Substitutions in an antibody Fv against ribosomal protein uS15

The target was bacterial small ribosomal subunit protein uS15: MAISQERKNEIIQEYRTHDKDTGSPEVQVAVLTAEITALNEHLREHHKDHHSRRGLLKMVGRRRHLLNYLRRKDIQRYRNLIKSLGIRR

Starting Fv, numbered sequentially along each chain: VH: QVQLVQSGAEVKKPGASVKVSCKASGYTRKNYQAHWVRQAPGQGLEWIGYINMLLGISYYNQKFKNRVTMTRDTSTSTAYMELSRLRSEDTAVYYCAREPAPIRTPPGGMDIWGQGTTLTVSS VL: DIQMTQSPSSLSASVGDRVTITCKASQSVTEDGDTDLNWYQQKPGKAPKLLIYAASNLQSGVPSRFSGSGSGTDFTLTISPVQAEDFATYYCQQDYDADYTFGAGTKLELK

Computed backbone of the complex, before any changes:
């Protein structure tokens, strides 16, 4: 389930690393996190929607890849991001 | 200056539910975690969980996860905690607290607390 | 869950004393140079107040007589010199794990 463009823009504004940021790992992970949250809520009510479940798994994988990339590139940005999102393994 | 203002005291019977509100005023950005922490009479602090006010992500202390629901209303900057199937041991003061969620600076703990909401659960 | 053990559970002090309160975590709360340990003060009938975050950083508006130190599993809050307004209960709290936990508290009483 996709989030609205208005909500996506709000999230992008809050997770920009600088004023010109259009696609940093922070922005991408924040948007994915909101999309994953919305899709999980959808799937709690629509247990048999296998297409959406496959989409969820792809988004979770993409978020993990971005987080791993950020951790290798800049550990402090990684820690700040996961704390900000409330993501703990 | 930001303040967290909670709803008033509640008296409930065992088995009922309670919903406590926490409204931010004097307000800044939505990117923070709203935590809920309770304190039974004469006891220490017990963390219940949080909700991210921007993203809607919530996480509950395992002790409460089957009885607690945290929601928020972004238009009013209000967080809610609902606790169901109340028992007498749920009698406590319930606090909400803000933990800022910055990405450019280190995080800094729960820096602003509400005044507390007293819940009494008795027959 | 990470258990936080505070000691002592209570202590008495006079105005002007140096007071040390300890907090021990059941596992390290330090990772990659960052320590996820906070200290709060609570007076009767009031909400807790953040004093120290990240083990040693003084929260804005908190007097410099409060200081925090430690890493890994062992932490200290020091108050020197103790003032009349410092008689309260002090809590450590870890935010390393998503399951936040508090110590049981240390009550500082006037001697």
């Amino acid at each position: 389930m996709a989030i609205s463009q208005e909500r996506k823009n709000e999230i992008i504004q809050e997770y920009r690393t600088h004023d010109k940021d259009t696609g940093s790992p922070e922005v991408q992970v924040a948007v994915l996190t909101a999309e994953i949250t919305a899709l999980n809520e959808h799937l709690r009510e629509h247990h048999k929607d296998h297409h959406s479940r496959r989409g969820l798994l792809k988004m979770v994988g993409r978020r993990r890849h971005l987080l791993n990339y950020l951790r290798r590139k800049d550990i402090q940005r990684y820690r700040n991001l996961i704390k900000s999102l409330g993501i703990r393994r | 200056q930001v303040q967290l203002v909670q709803s008033g005291a509640e008296v409930k019977k065992p088995g009922a539910s309670v919903k406590v509100s926490c409204k931010a005023s004097g307000y800044t950005r939505k990117n923070y975690q709203a935590h809920w922490v309770r304190q039974a009479p004469g006891q220490g602090l017990e963390w219940i969980g949080y909700i991210n006010m921007l993203l809607g992500i919530s996480y509950y202390n395992q002790k409460f996860k089957n009885r607690v629901t945290m929601t928020r209303d972004t238009s009013t900057s209000t967080a809610y905690m609902e606790l169901s199937r109340l028992r007498s041991e749920d009698t406590a003061v319930y606090y909400c607290a803000r933990e800022p969620a910055p990405i450019r600076t280190p995080p800094g703990g729960m820096d602003i607390w509400g005044q507390g909401t007293t819940l009494t659960v008795s027959s | 869950d990470i258990q936080m053990t505070q000691s002592p559970s209570s202590l008495s002090a006079s105005v002007g004393d140096r007071v040390t309160i300890t907090c021990k975590a059941s596992q390290s709360v330090t990772e990659d140079g960052d320590t996820d340990l906070n200290w709060y003060q609570q007076k009767p009938g009031k909400a807790p107040k953040l004093l120290i975050y990240a083990a040693s950083n003084l929260q804005s508006g908190v007097p410099s007589r409060f200081s925090g130190s430690g890493s890994g599993t062992d932490f200290t809050l020091t108050i020197s010199p103790v003032q009349a307004e410092d008689f309260a209960t002090y809590y450590c709290q870890q935010d390393y794990d998503a399951d936040y936990t508090f110590g049981a508290g240390t009550k500082l009483e006037l001697k």

All structures and binding outcomes were computational estimates, and none was measured.

Trial 1. Applied to the starting design, heavy Gly108Trp was predicted to be neutral for binding and was not kept. Neither residue at this CDR-H3 position engaged the target consistently, so the indole added no evident packing. Elsewhere, light Asp95 lost its salt bridge to target Lys83.

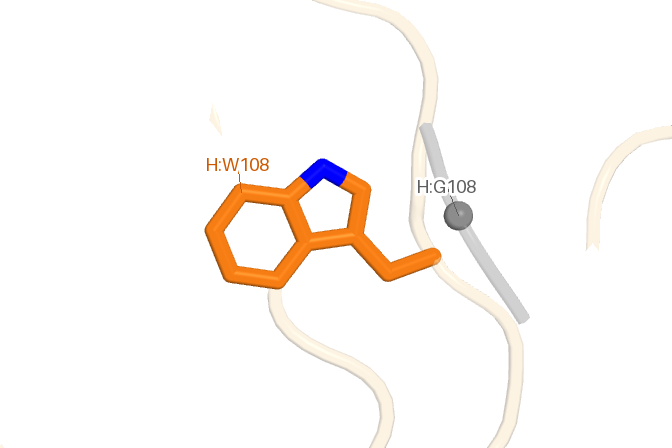
Heavy Gly108Trp, with the old residue gray and the new one orange; target residues, blue in close-ups, were too distant to draw. The close-ups each come from a single predicted structure, whose polar contacts are dashed; the text follows the consensus of the predictions, so the two can differ.

Trial 2. The binder carrying heavy Arg29Phe + light Tyr96Val fell far below the working design in predicted binding and was dropped. Heavy Arg29 in CDR-H1 had formed a salt bridge with target Glu14, and the backbone of light Tyr96 in CDR-L3 had hydrogen-bonded to target Arg88. The variant could not be placed reliably on the target, leaving its contacts and each substitution's share of the loss unknown.

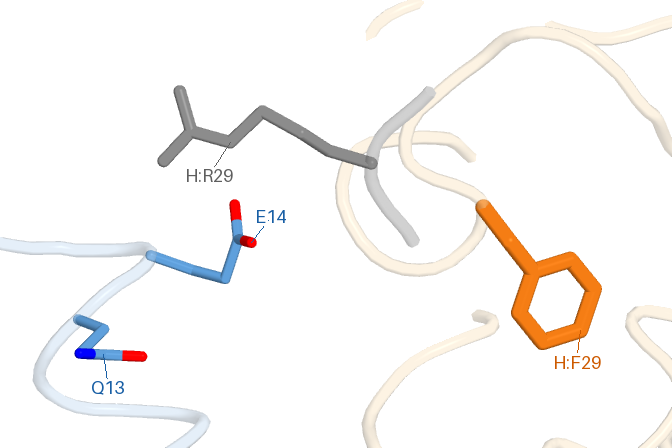
Heavy Arg29Phe, overlaid on the earlier design's pose, near target Gln13 and Glu14.

Trial 3. Predicted affinity for heavy Gly56Asn + light Glu31Trp stayed about the same, and neither was retained. Heavy position 56 in CDR-H2 only grazed target Arg7 and Thr37 either way. In CDR-L1, light Trp31 replaced a salt bridge to target Arg71 with packing against target Ile75, Tyr78, Arg79 and Arg89, possibly an even trade.

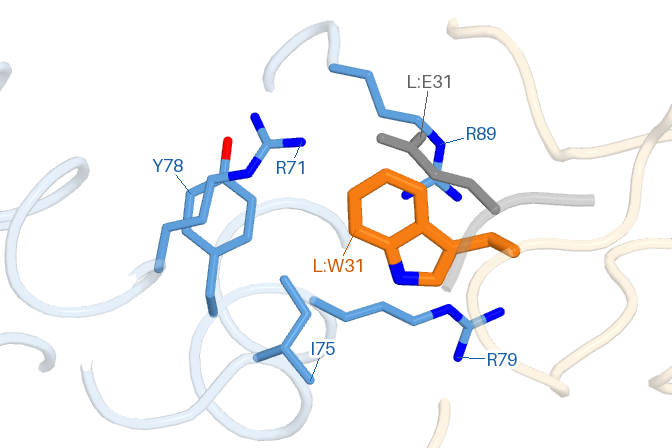
Light Glu31Trp with target Arg71, Ile75, Tyr78, Arg79 and Arg89.

Trial 4. In mutant heavy Ala101Leu, modelled binding was diminished, so alanine stayed. This CDR-H3 position still rested against target Ser84 but lost its backbone hydrogen bond to it. Heavy Gln33 and Tyr50 also lost bonds to the target backbone at Ser84 and Gly86, suggesting that the larger side chain disturbed a close fit.

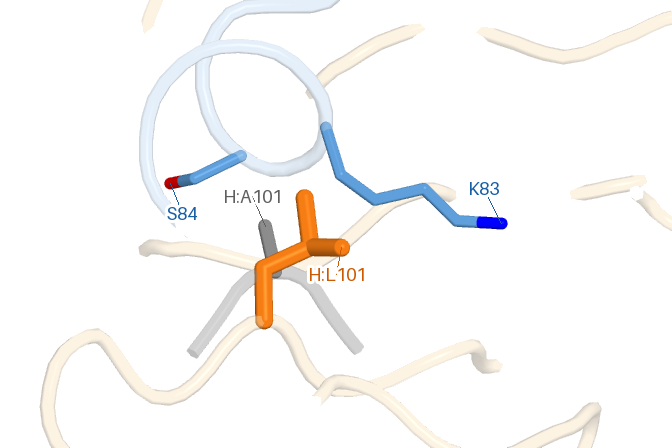
Heavy Ala101Leu beside target Lys83 and Ser84.

Trial 5. Light Asp36Ser, compared with the working design, was predicted to preserve affinity and was not adopted. The CDR-L1 aspartate had formed salt bridges with target Arg79 and Lys83, whereas serine made no lasting contact. Those charge pairs appeared dispensable.

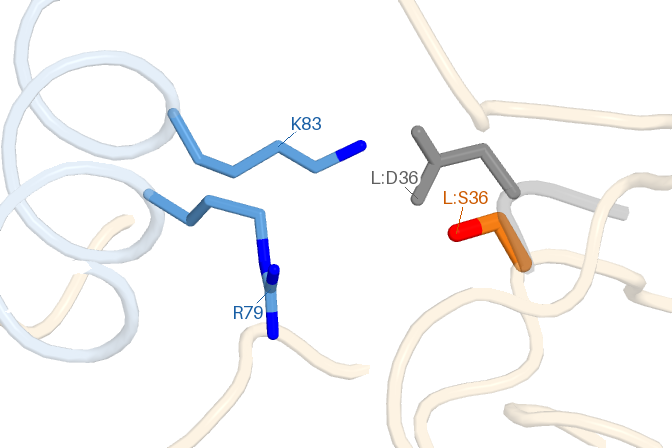
Light Asp36Ser with target Arg79 and Lys83.

Trial 6. Applied together, heavy Arg29Lys + light Ala98Ile were predicted to be neutral and were set aside. Heavy Lys29 kept the positive charge but lost the salt bridge to target Glu14. In CDR-L3, the larger light Ile98 extended alanine's packing on target Arg88 to Ile87. The effects may have cancelled, or both may have been small.

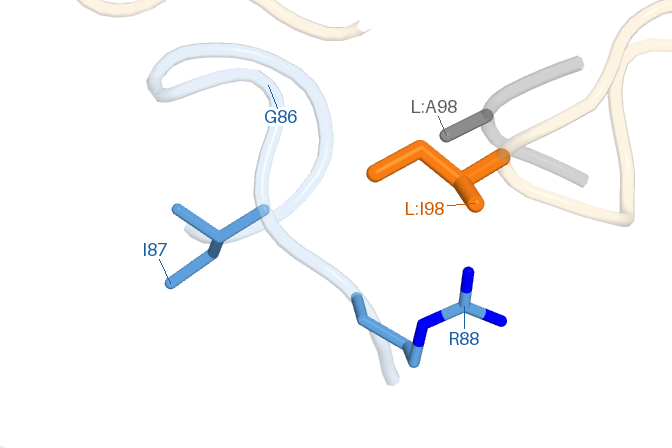
Light Ala98Ile with target Gly86, Ile87 and Arg88.

Trial 7. The binder carrying heavy Asn31Glu underperformed the working design in computed binding and was discarded. The CDR-H1 asparagine had both hydrogen-bonded to and lain against target Tyr15. Glutamate gave up these contacts and brought a negative charge near target Glu14, so repulsion probably compounded the loss.

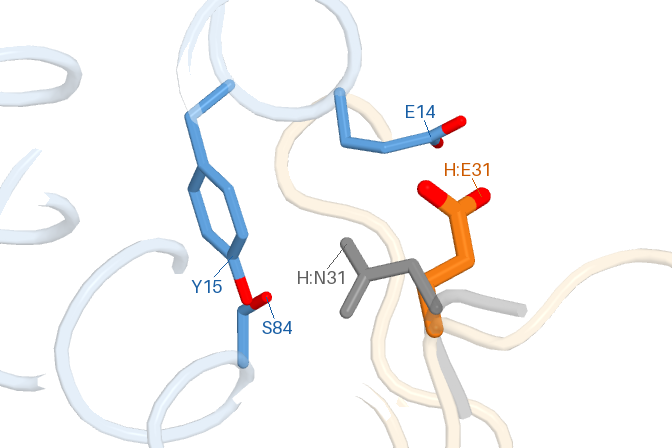
Heavy Asn31Glu near target Glu14, Tyr15 and Ser84.

Trial 8. Predicted affinity for heavy Ile103Arg + light Asp36Tyr went down, and the pair was rejected. Heavy Ile103 in CDR-H3 had packed against target Tyr15, Thr17 and Glu26, with a backbone hydrogen bond to target Asn80, while arginine made only glancing contacts. Light Tyr36 gave up the salt bridges to target Arg79 and Lys83, and heavy Ala101 lost its bond to target Ser84. Since trial 5 had tolerated losing those bridges, lost packing was a plausible cause, though neither substitution was tested alone.

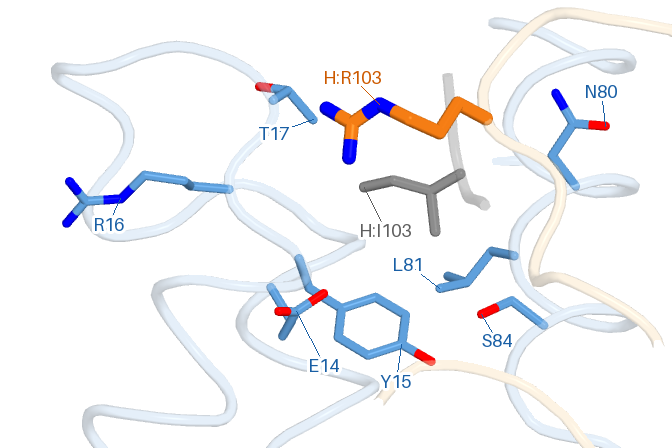
Heavy Ile103Arg with target Glu14, Tyr15, Arg16, Thr17 and Asn80.

Trial 9. Light Asp32Tyr + light Ala98Asn was predicted to enhance affinity over the working design, and both were carried forward. In CDR-L1, light Tyr32 kept contact with target Ile75 but surrendered the salt bridge to target Arg71. Light Asn98 exchanged packing on target Arg88 for a hydrogen bond to the backbone of target Gly86. An aromatic ring may have suited the nonpolar isoleucine, or the new amide bond may have helped; the two were not separated.

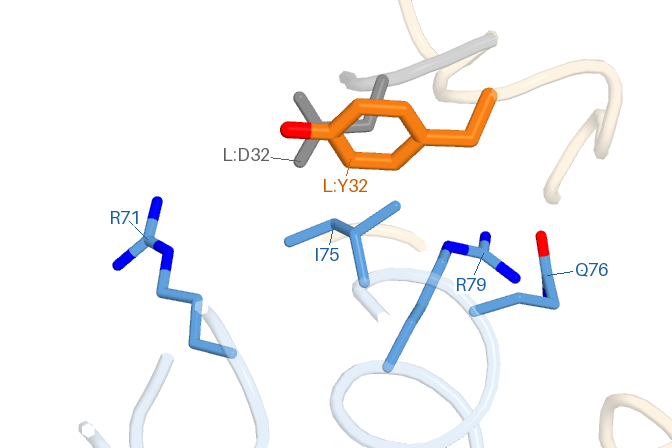
Light Asp32Tyr with target Arg71, Ile75, Gln76 and Arg79.

Trial 10. Applied to the new working design, heavy Gln33Tyr was predicted to be neutral and was not kept. The CDR-H1 glutamine had hydrogen-bonded to the target backbone at Lys83 and Ser84. Tyrosine bonded to that backbone at Ser84, Leu85 and Gly86 and leaned on Ser84, apparently an equivalent arrangement.

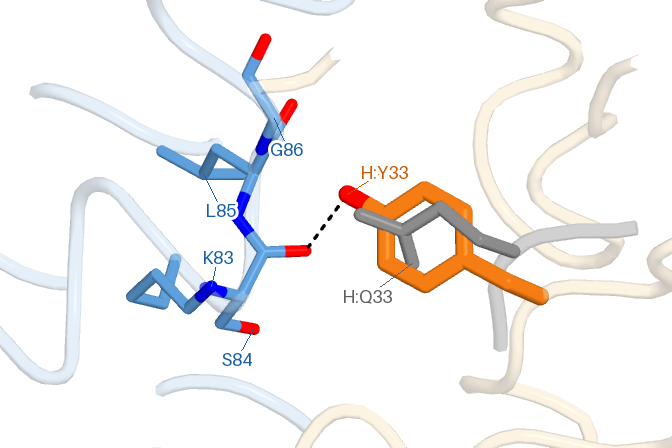
Heavy Gln33Tyr with target Lys83 through Gly86.

Trial 11. The binder carrying light Asp34Ser + light Asp36Tyr roughly matched the working design in predicted binding and was not pursued. Light Ser34 retained a hydrogen bond to target Gln76, but both CDR-L1 positions lost their salt bridges. Light Glu31 then paired with target Arg79 and light Tyr100 bonded to target Lys83, perhaps compensating.

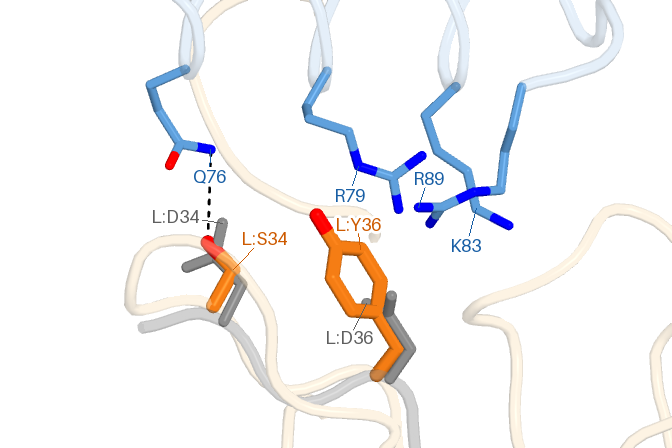
Light Asp34Ser + light Asp36Tyr with target Gln76, Arg79, Lys83 and Arg89.

Trial 12. Predicted affinity for heavy Ile57Trp + heavy Arg104Pro was essentially unchanged, and the working design stood. In CDR-H2, heavy Trp57 lay against target Thr37 instead of Thr33. In CDR-H3, heavy Pro104 lost arginine's hydrogen bonds to the target backbone at Arg16 and Thr17, while its own backbone bonded to target Asn80. Contacts seemed to be redistributed without net gain.

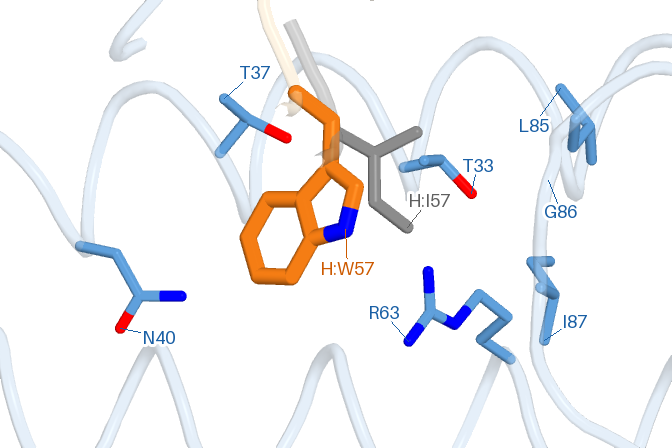
Heavy Ile57Trp with target Thr33, Thr37, Leu85 and Ile87.

Trial 13. In mutant heavy Gln33Phe + heavy Asn52Gln, modelled binding was enhanced, and both entered the working design. Heavy Phe33 replaced hydrogen bonds with packing across target Ser84, Leu85 and Gly86. In CDR-H2, the longer heavy Gln52 kept the bond to the backbone of target Ser84 and added one to target Tyr15. Light Glu31 also gained a salt bridge to target Arg79. The ring's flat face, the amide's reach or both could have been responsible.

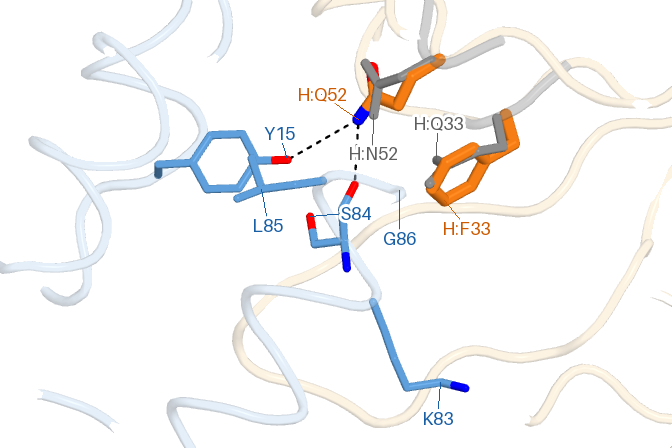
Heavy Gln33Phe + heavy Asn52Gln with target Tyr15 and Lys83 through Gly86.

Trial 14. Heavy Leu55Gln + heavy Pro102Met, compared with the working design, was predicted to preserve affinity and was left out. Heavy Leu55 in CDR-H2 had packed against target Ile11 and Leu85. Glutamine touched target Thr33 and Leu85 and hydrogen-bonded to the target backbone at Ala30 and Ala34, perhaps offsetting lost hydrophobic contact. Heavy position 102 in CDR-H3 remained peripheral.

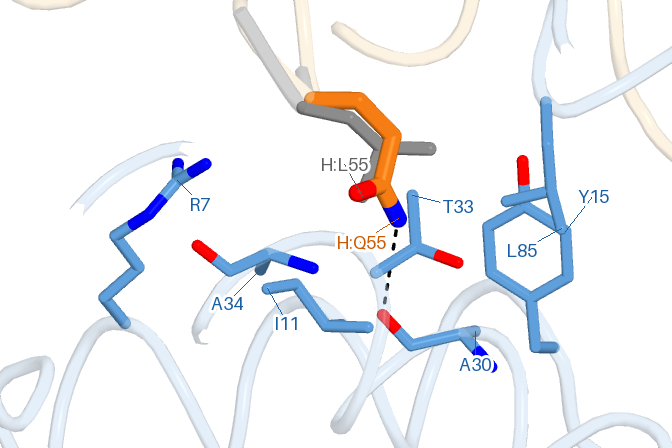
Heavy Leu55Gln with target Ile11, Ala30, Thr33, Ala34 and Leu85.

Trial 15. Applied to this binder, light Asn98His was predicted to be neutral, so asparagine remained. By then it both bonded to the backbone of target Gly86 and rested on target Arg88. Histidine bonded to the backbone of target Ile87 and packed along target Gly86 through Arg88, apparently filling the same role.

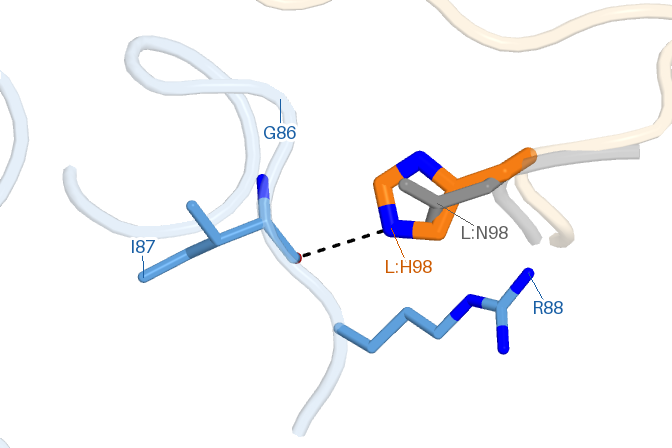
Light Asn98His with target Gly86, Ile87 and Arg88.

Trial 16. The binder carrying heavy Ile57Val outperformed the working design in predicted binding and replaced it. Packing moved from target Thr33 to Ile87, and the backbone of light Tyr96 gained a hydrogen bond to target Lys83. The shorter side chain may have let the target's C-terminal loop settle more closely.

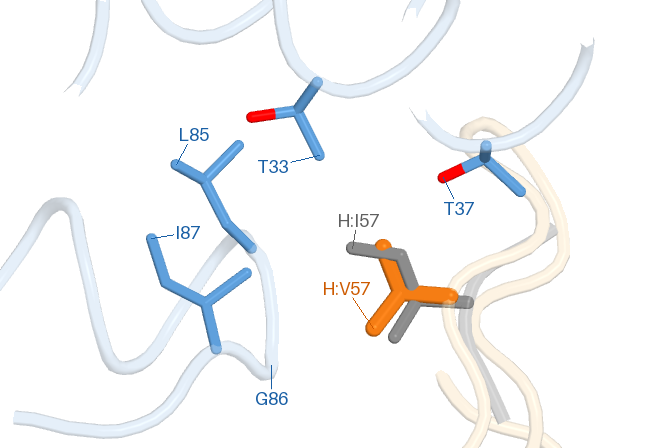
Heavy Ile57Val with target Thr33, Thr37 and Leu85 through Ile87.

The best design combined heavy Gln33Phe + Asn52Gln + Ile57Val with light Asp32Tyr + Ala98Asn. Its interface was modelled with confidence, and its predicted binding was far better than at the start.

Final sequence: VH: QVQLVQSGAEVKKPGASVKVSCKASGYTRKNYFAHWVRQAPGQGLEWIGYIQMLLGVSYYNQKFKNRVTMTRDTSTSTAYMELSRLRSEDTAVYYCAREPAPIRTPPGGMDIWGQGTTLTVSS VL: DIQMTQSPSSLSASVGDRVTITCKASQSVTEYGDTDLNWYQQKPGKAPKLLIYAASNLQSGVPSRFSGSGSGTDFTLTISPVQAEDFATYYCQQDYDNDYTFGAGTKLELK

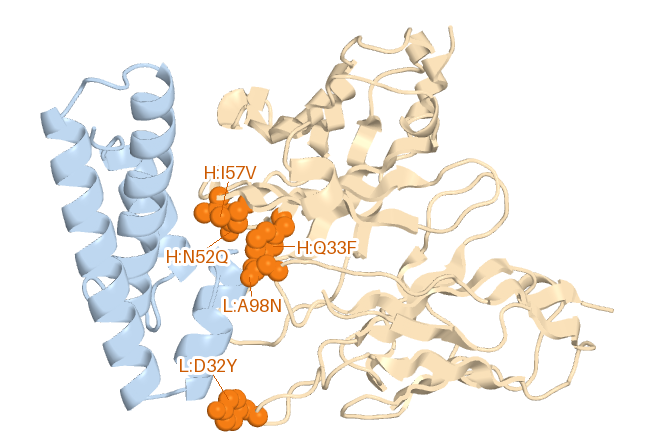
The final complex, with the target pale blue, the binder pale orange and side chains changed from the start as orange spheres.

Overall, the predictions favored a binder that held both target Tyr15 and the target stretch from Lys83 to Arg88. Around target Tyr15, this meant neutral amides at heavy 31 and 52 and hydrophobic side chains at heavy 54 and 103, although heavy Leu54 was never varied. Along the C-terminal stretch, they favored small alanine at heavy 101 and compact valine at heavy 57. Phenylalanine at heavy 33, a hydrogen-bonding side chain at light 98 and light Tyr32 against target Ile75 also belonged to the preferred design, but their gains came only in paired substitutions.

Individual salt bridges from CDR-L1 appeared replaceable, and extra aromatic bulk at heavy 57, heavy 108 or light 31 brought no evident benefit. The predictions disfavored an acid at heavy 31 beside target Glu14, leucine's bulk at heavy 101, heavy Ile103Arg + light Asp36Tyr and, most strongly, heavy Arg29Phe + light Tyr96Val.